# Nanobody mutations at the surface of RelE

The binder covers a patch of the mRNA interferase toxin RelE made up of β-strands, their neighbouring loops and a small part of a helix. The patch is rich in arginine and lysine, interspersed with glutamate, tyrosine and aliphatic side chains. All structures and outcomes here are model predictions rather than experimental results.

RelE sequence: MMIFKLVFTKASNKEWRKLGYGIRQQLDKKLQQRLQNPRVPKDKLREYKNLYKIKLKKSGYRLIYEVKDQEIIILVLTIAKRENNQVYRNIH

Starting nanobody sequence: QLQLVESGGGLVQAGGSMRLSCAASGTISNAVVGWHRQAPGKQRELVAKILADVTAYDDSVKGRFTISRDNTKNTVYLQMNSLKVEDTAVYYCAADPWGDDEYDYWGQGTQVTVSS

This is the structural model for those sequences.
Amino acid sequence: MMIFKLVFTKASNKEWRKLGYGIRQQLDKKLQQRLQNPRVPKDKLREYKNLYKIKLKKSGYRLIYEVKDQEIIILVLTIAKRENNQVYRNIH
Amino acid sequence: QLQLVESGGGLVQAGGSMRLSCAASGTISNAVVGWHRQAPGKQRELVAKILADVTAYDDSVKGRFTISRDNTKNTVYLQMNSLKVEDTAVYYCAADPWGDDEYDYWGQGTQVTVSS
């Protein structure tokens, strides 16, 4: 069984370090599960071959990562908090 | 509230090049940013999108268009080369902060006209 390694970009590392302790622990737990099975179909970003997301439903945090098969890594690209129920539509 | 403003559109001859800019009023590094276009009488369509350094393109523009970003300027670019008359449209910049293909923020658009 292939186990992927967890890697952060400079930007995502900064975002990771700014997280509260509890949020970081929740995301880390989910990331550790993904290292054993990184491709979760329901969490794939549409039209990207290798991008997946992890959502923390209660807190509204979302993490997006890239699966890099040749390097056998999960690369964390961004971590963000969703704005609560605000729809910022400024067209039409 | 995040605001997006497109610039760089205009008139260009077929075979020519043009670069569009999308300036954001705040940080967009965490969002998927997409260029969309709408030709007269047609539905708006995604042309290209970027998250971090990962890009995706519609098949009709692959090899001709390049999306990029400069996070220090909160700006996303669309470099359009080998332009065709079929590329004529209003081009919109849009942001999808959640990554669910729901673009919550849109610019007002910039006209690109490709003449033969």

Numbering runs sequentially along each chain, without an antibody scheme, and mutations always refer to the binder. Each mutant is made from the working design, the best so far. Initially this is the starting nanobody, which has no reliable placement on RelE.

## D101G

The substitution D101G is predicted to underperform the working design and is dropped. It removes a carboxylate from CDR3, but neither version docks convincingly, so contacts cannot explain the difference.

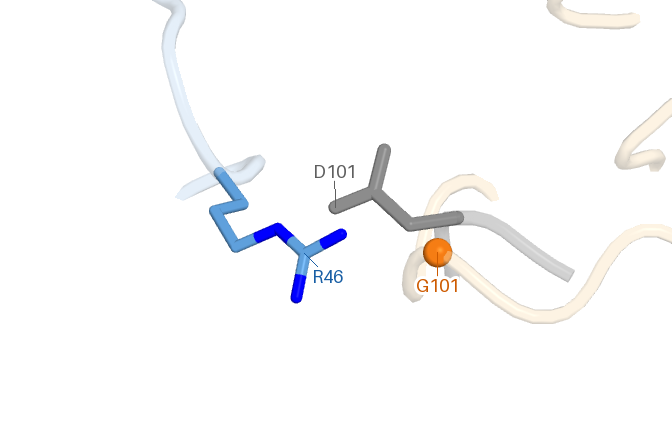
D101G is shown with RelE Arg46, with the old side chain gray, the new one orange and the target blue. Throughout, dashed lines are the polar contacts of just the one model drawn; some don't hold up in repeat predictions, and the text doesn't count them.

## W98M

Introducing W98M raises predicted affinity, and the mutation is kept. The previously uncertain complex now has a defined pose, with Met98 in CDR3 resting against RelE Arg62 and Arg82. A flexible thioether may fit along these long side chains more easily than a rigid indole.

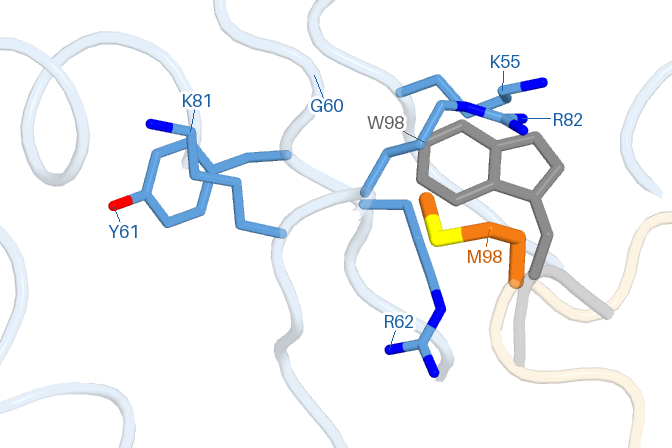
W98M is shown with RelE Lys55, Arg62, Lys81 and Arg82.

## A52F and E102D

The A52F, E102D mutant looks like a far worse binder in the model and is discarded. Beforehand, Ala52 in CDR2 has no consistent contact, while Glu102 in CDR3 forms a salt bridge with RelE Arg82. Afterwards the pose is uncertain. Either the bulky ring or the shorter acid could be responsible.

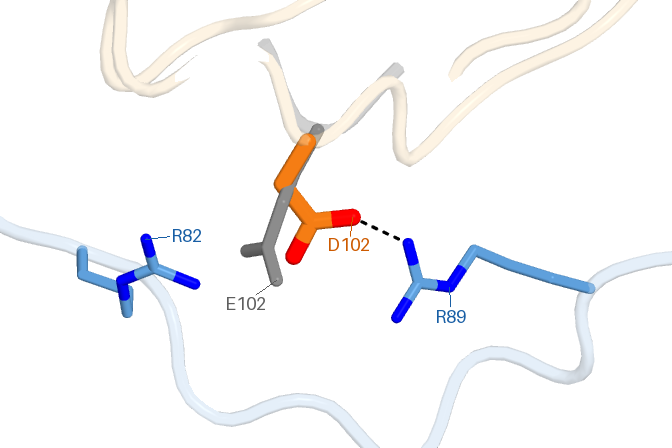
E102D is shown with RelE Arg82 and Arg89.

## M98E

M98E is predicted to fall far below the working design, so methionine stays. Packing against RelE Arg62 and Arg82 gives way to an unresolved complex. Although an acid seems a natural partner for arginines, this position probably benefits more from nonpolar contact with them.

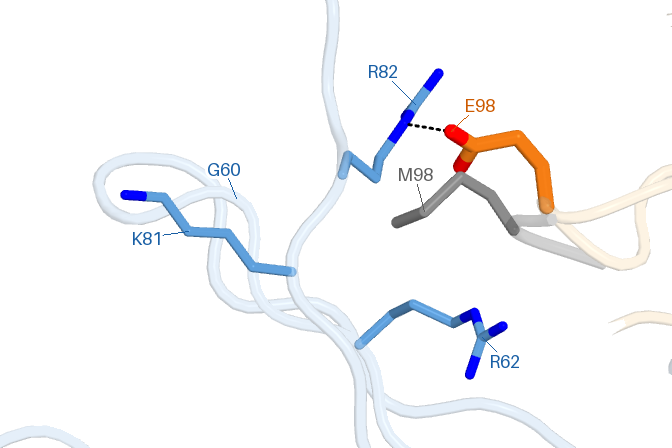
M98E is shown with RelE Gly60, Arg62, Lys81 and Arg82.

## A52V

Introducing A52V improves computed affinity and is carried forward. Where alanine has no lasting contact, valine grazes RelE Leu77. Binder Asn30 in CDR1 also goes from packing against RelE Thr78 to hydrogen bonding with it, so some of the benefit may come from a shift in seating.

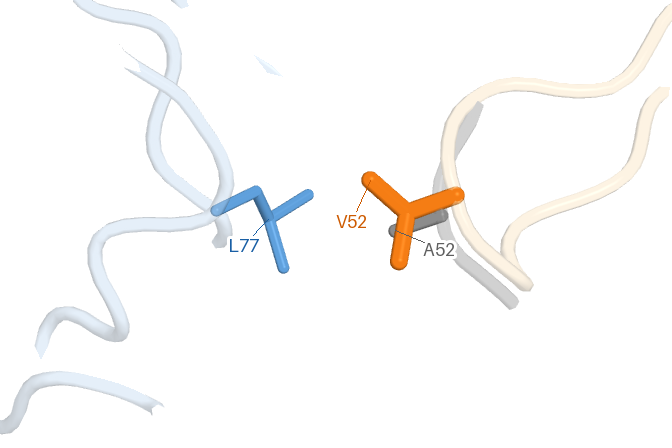
A52V is shown with RelE Leu77.

## P97E

The P97E mutant looks neither better nor worse in the prediction, and Pro97 stays. This CDR3 position keeps its backbone hydrogen bond to RelE Arg62, but the new acid lies near RelE Glu83. Binder Met98 loses its backbone bond to Arg62, and binder Asp100 its salt bridge to RelE Arg82. The contacts do not explain why these changes cost so little.

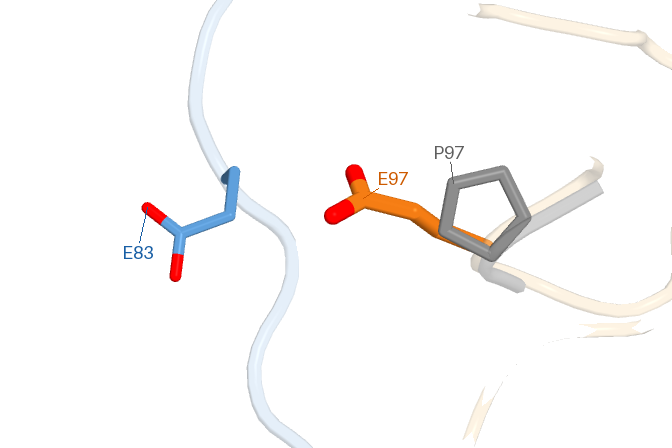
P97E is shown with RelE Glu83.

## K49R and G99V

The pair K49R and G99V is predicted to underperform severely and is dropped. Lys49 in CDR2 normally forms a salt bridge with RelE Glu47, hydrogen bonds to the target's Arg46 backbone and lies against its Glu47 and Tyr48. Gly99 in CDR3 skims RelE Leu45, Lys53 and Ile64. The mutant cannot be placed reliably, perhaps because arginine disturbs the lysine's network or because valine crowds the loop.

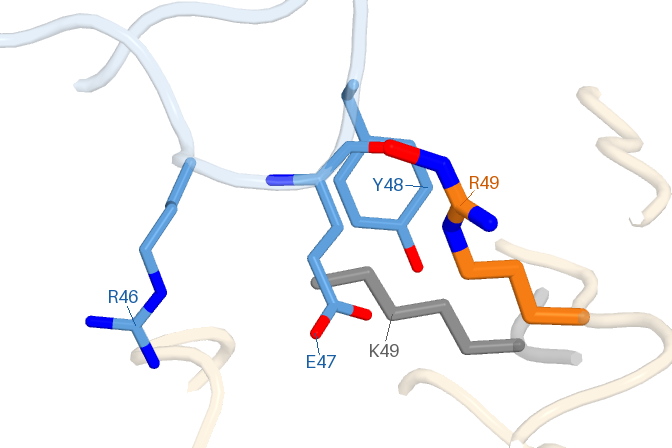
K49R is shown with RelE Arg46, Glu47 and Tyr48.

## P97L and D101G

Introducing P97L and D101G sharply lowers predicted affinity, and neither is adopted. Leu97 preserves the backbone bond to RelE Arg62, but Gly101 gives up the aspartate's packing and salt bridge with RelE Arg46. Binder Leu46 and Ala56 also lose contact with RelE Glu47. The missing bridge is a plausible cause, though this mutant does not isolate it.

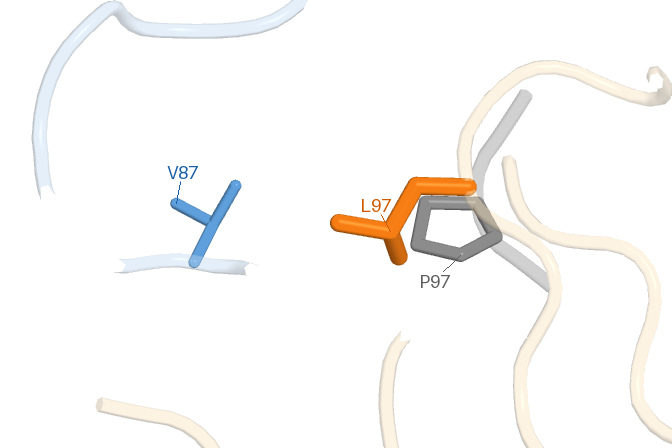
P97L is shown with RelE Val87.

## M98W

The M98W reversion looks like a worse binder in the model, so Met98 remains. Tryptophan keeps contact with RelE Arg62 and Arg82 and spreads onto the target's Lys55, Gly60, Tyr61 and Lys81, while the backbone bond to Arg62 disappears. Broader coverage apparently does not mean a better fit.

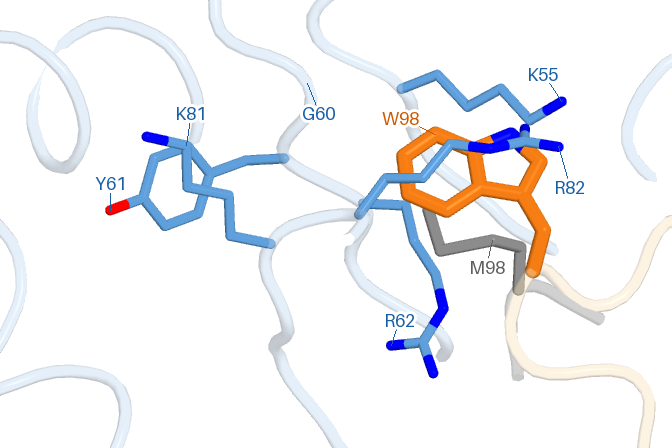
M98W is shown with RelE Lys55, Gly60, Tyr61, Arg62, Lys81 and Arg82.

## V32A, P97L and M98W

The set V32A, P97L and M98W is predicted to trail the working design by far and is discarded. Previously, Val32 in CDR1 brushes RelE Tyr48, and binder residues 97 and 98 make backbone bonds to RelE Arg62. The mutant has no dependable pose. Tryptophan, unfavorable alone, probably contributes.

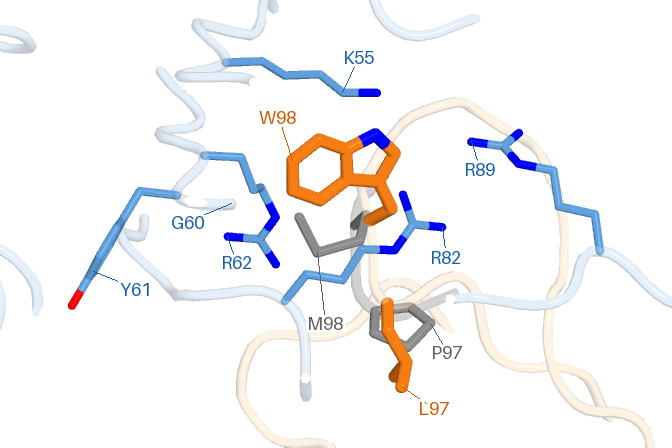
M98W and P97L are shown with RelE Lys55, Arg62, Arg82 and Arg89.

## A56G, P97A and Y103V

Introducing A56G, P97A and Y103V greatly reduces expected affinity, and the set is dropped. In the working design, Ala56 in CDR2 sits against RelE Glu47 and Tyr48, Pro97 bonds to RelE Arg62, and Tyr103 in CDR3 has no persistent partner. Docking becomes uncertain, possibly through lost methyl packing or looser loops.

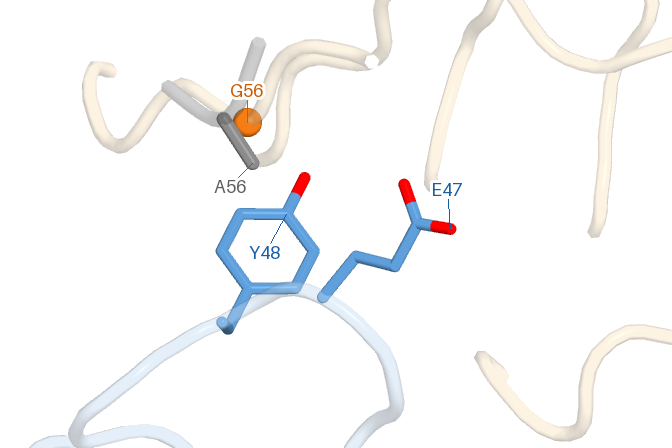
A56G is shown with RelE Glu47 and Tyr48.

## K49H, V54F and D100W

The K49H, V54F, D100W mutant looks weaker in the prediction and is not kept. His49 hydrogen bonds to RelE Glu47 and Tyr48 but lacks lysine's salt bridge. Phe54 in CDR2 extends its packing to RelE Glu66 and Leu77 while losing valine's backbone bond to Tyr48. Trp100 in CDR3 trades a salt bridge with RelE Arg82 for packing against the target's Lys53, Lys55 and Arg82.

Hydrogen bonds from binder Asn30 to RelE Thr78 and from binder Leu51 to RelE Tyr48 also vanish. The added packing seems not to repay these polar losses.

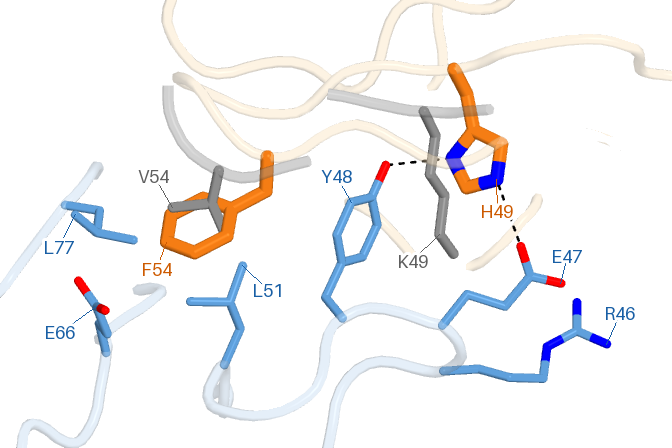
V54F and K49H are shown with RelE Arg46, Glu47, Tyr48, Leu51, Glu66 and Leu77.

## N30L

N30L is predicted to underperform by a wide margin, so Asn30 stays. Asparagine hydrogen bonds to RelE Thr78 and makes a backbone bond to RelE Arg62, whereas the leucine mutant has no settled pose. Leucine is similar in size but has no polar side-chain group, which suggests that polarity matters here.

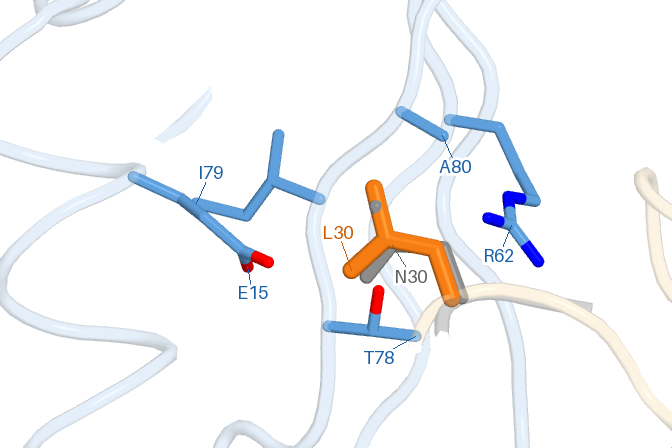
N30L is shown with RelE Glu15, Arg62, Thr78, Ile79 and Ala80.

## N30S, M98S and D104I

Introducing N30S, M98S and D104I lowers modelled affinity, leaving the working design unchanged. Ser30 retains the bonds to RelE Arg62 and Thr78. Ser98 still touches RelE Arg82 but releases Arg62, and binder Asp100 loses its bridge to Arg82. In CDR3, position 104 shifts its faint contact from RelE Arg89 to Asn85 and Tyr88. Binder Val52 gains packing against RelE Leu77 and Thr78, but shortening residue 98 may outweigh this.

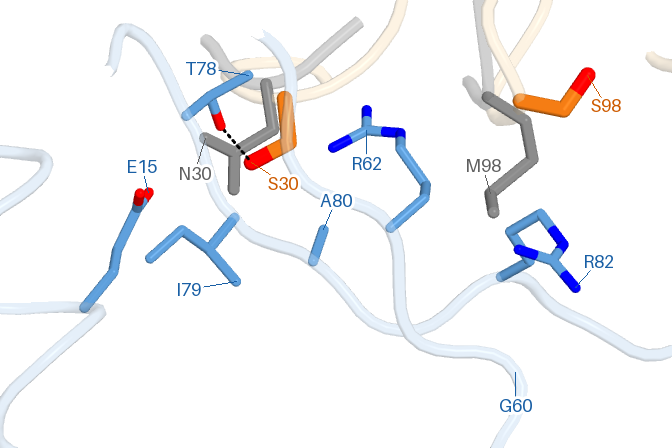
N30S and M98S are shown with RelE Arg62, Thr78, Ala80 and Arg82.

## D101G with Val52 and Met98 present

The D101G mutant looks like a far worse binder in this prediction and is discarded. Asp101 packs and forms a salt bridge with RelE Arg46, and without it the placement is unreliable. That pairing appears to outweigh any repulsion from nearby RelE Glu47, although glycine may also loosen CDR3.

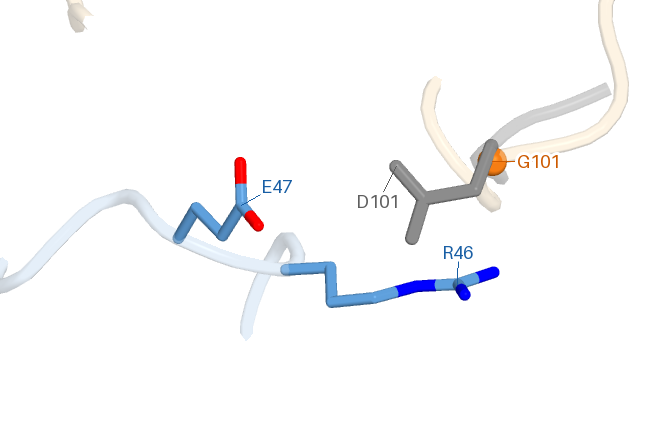
D101G is shown with RelE Arg46 and Glu47.

## T55P and D104S

The pair T55P and D104S is predicted to outperform the working design, and both are carried forward. Pro55 in CDR2 only grazes RelE Tyr48, as threonine does, and Ser104 gives up a faint contact with RelE Arg89. The gain may be indirect, since binder Val52 now meets RelE Thr78 and binder Met98 reaches RelE Lys81. Neither mutation can be credited alone.

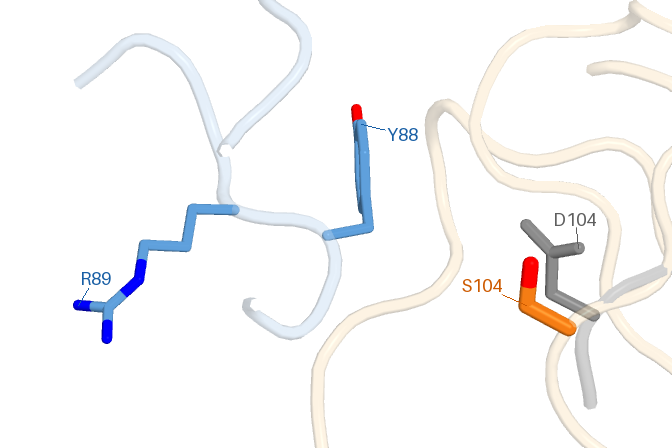
D104S is shown with RelE Tyr88 and Arg89.

## A31F, P55T and P97L

Introducing A31F, P55T and P97L raises predicted affinity, and all are kept. Phe31 in CDR1, like alanine, has no stable target contact, and restored Thr55 still brushes RelE Tyr48. Leu97 keeps the backbone bond to RelE Arg62 and adds nonpolar contact with RelE Ala80.

Elsewhere, binder Ile50 gains a backbone bond to RelE Tyr48, and binder Leu51 replaces Val52 against RelE Thr78. Binder Met98 loses its backbone bond to RelE Arg62 and its contact with RelE Lys81. The credit cannot be divided, but P97L is evidently compatible with improvement despite its earlier unfavorable combinations.

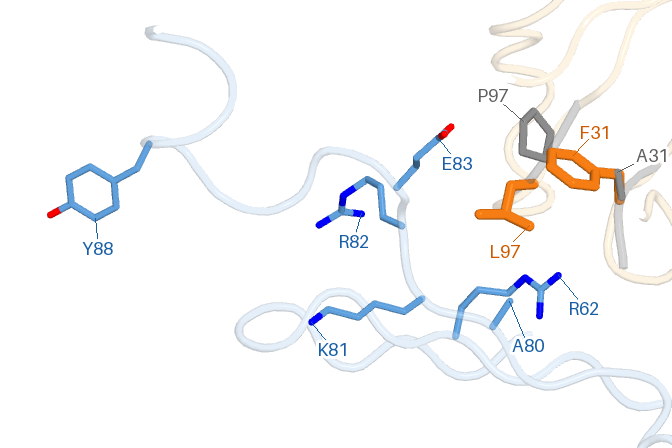
P97L and A31F are shown with RelE Arg62, Ala80, Lys81, Arg82, Glu83 and Tyr88.

## The design with A31F, A52V, P97L, W98M and D104S

This last mutant is the best overall. It is predicted to bind far better than the starting nanobody, through a confidently modelled interface.

Final sequence: QLQLVESGGGLVQAGGSMRLSCAASGTISNFVVGWHRQAPGKQRELVAKILVDVTAYDDSVKGRFTISRDNTKNTVYLQMNSLKVEDTAVYYCAADLMGDDEYSYWGQGTQVTVSS

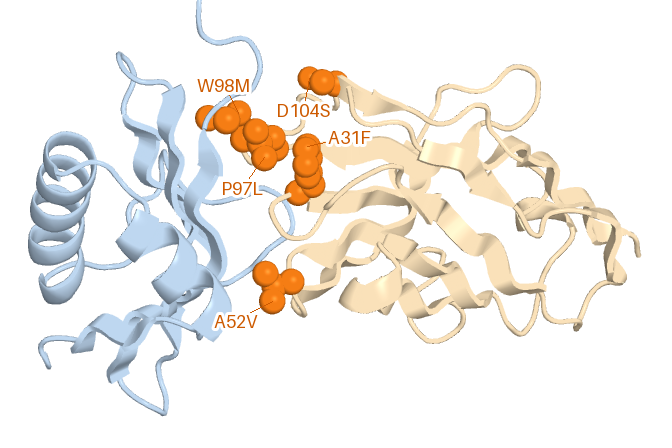
The whole complex shows RelE in pale blue and the binder in pale orange, with side chains that differ from the start as orange spheres.

## What RelE wants from a binder

At the RelE loop spanning Arg46 to Tyr48, the predictions favor complementary charges: binder Asp101 for Arg46 and binder Lys49 for Glu47. CDR2 adds backbone hydrogen bonds to Tyr48, along with compact nonpolar packing from Val54 and Ala56.

Around RelE Arg62 and the stretch from Leu77 to Arg82, they favor a small hydrogen-bonding side chain at binder position 30, valine at 52 and flexible, nonpolar methionine at 98. Position 97 bonds through its backbone and tolerates several side chains, with leucine reaching RelE Ala80. In the final design, binder Asp100 also pairs with RelE Lys55, and binder Tyr105 hydrogen bonds to RelE Glu83.

The clearest things to avoid are glycine at binder position 101, leucine at 30, and glutamate or tryptophan at 98. Replacing Lys49 or placing aromatics at 52, 54 or 100 is also suspect, though seen only in combinations. Overall, the predictions favor modest gains in packing that preserve the polar anchors at 30, 49 and 101.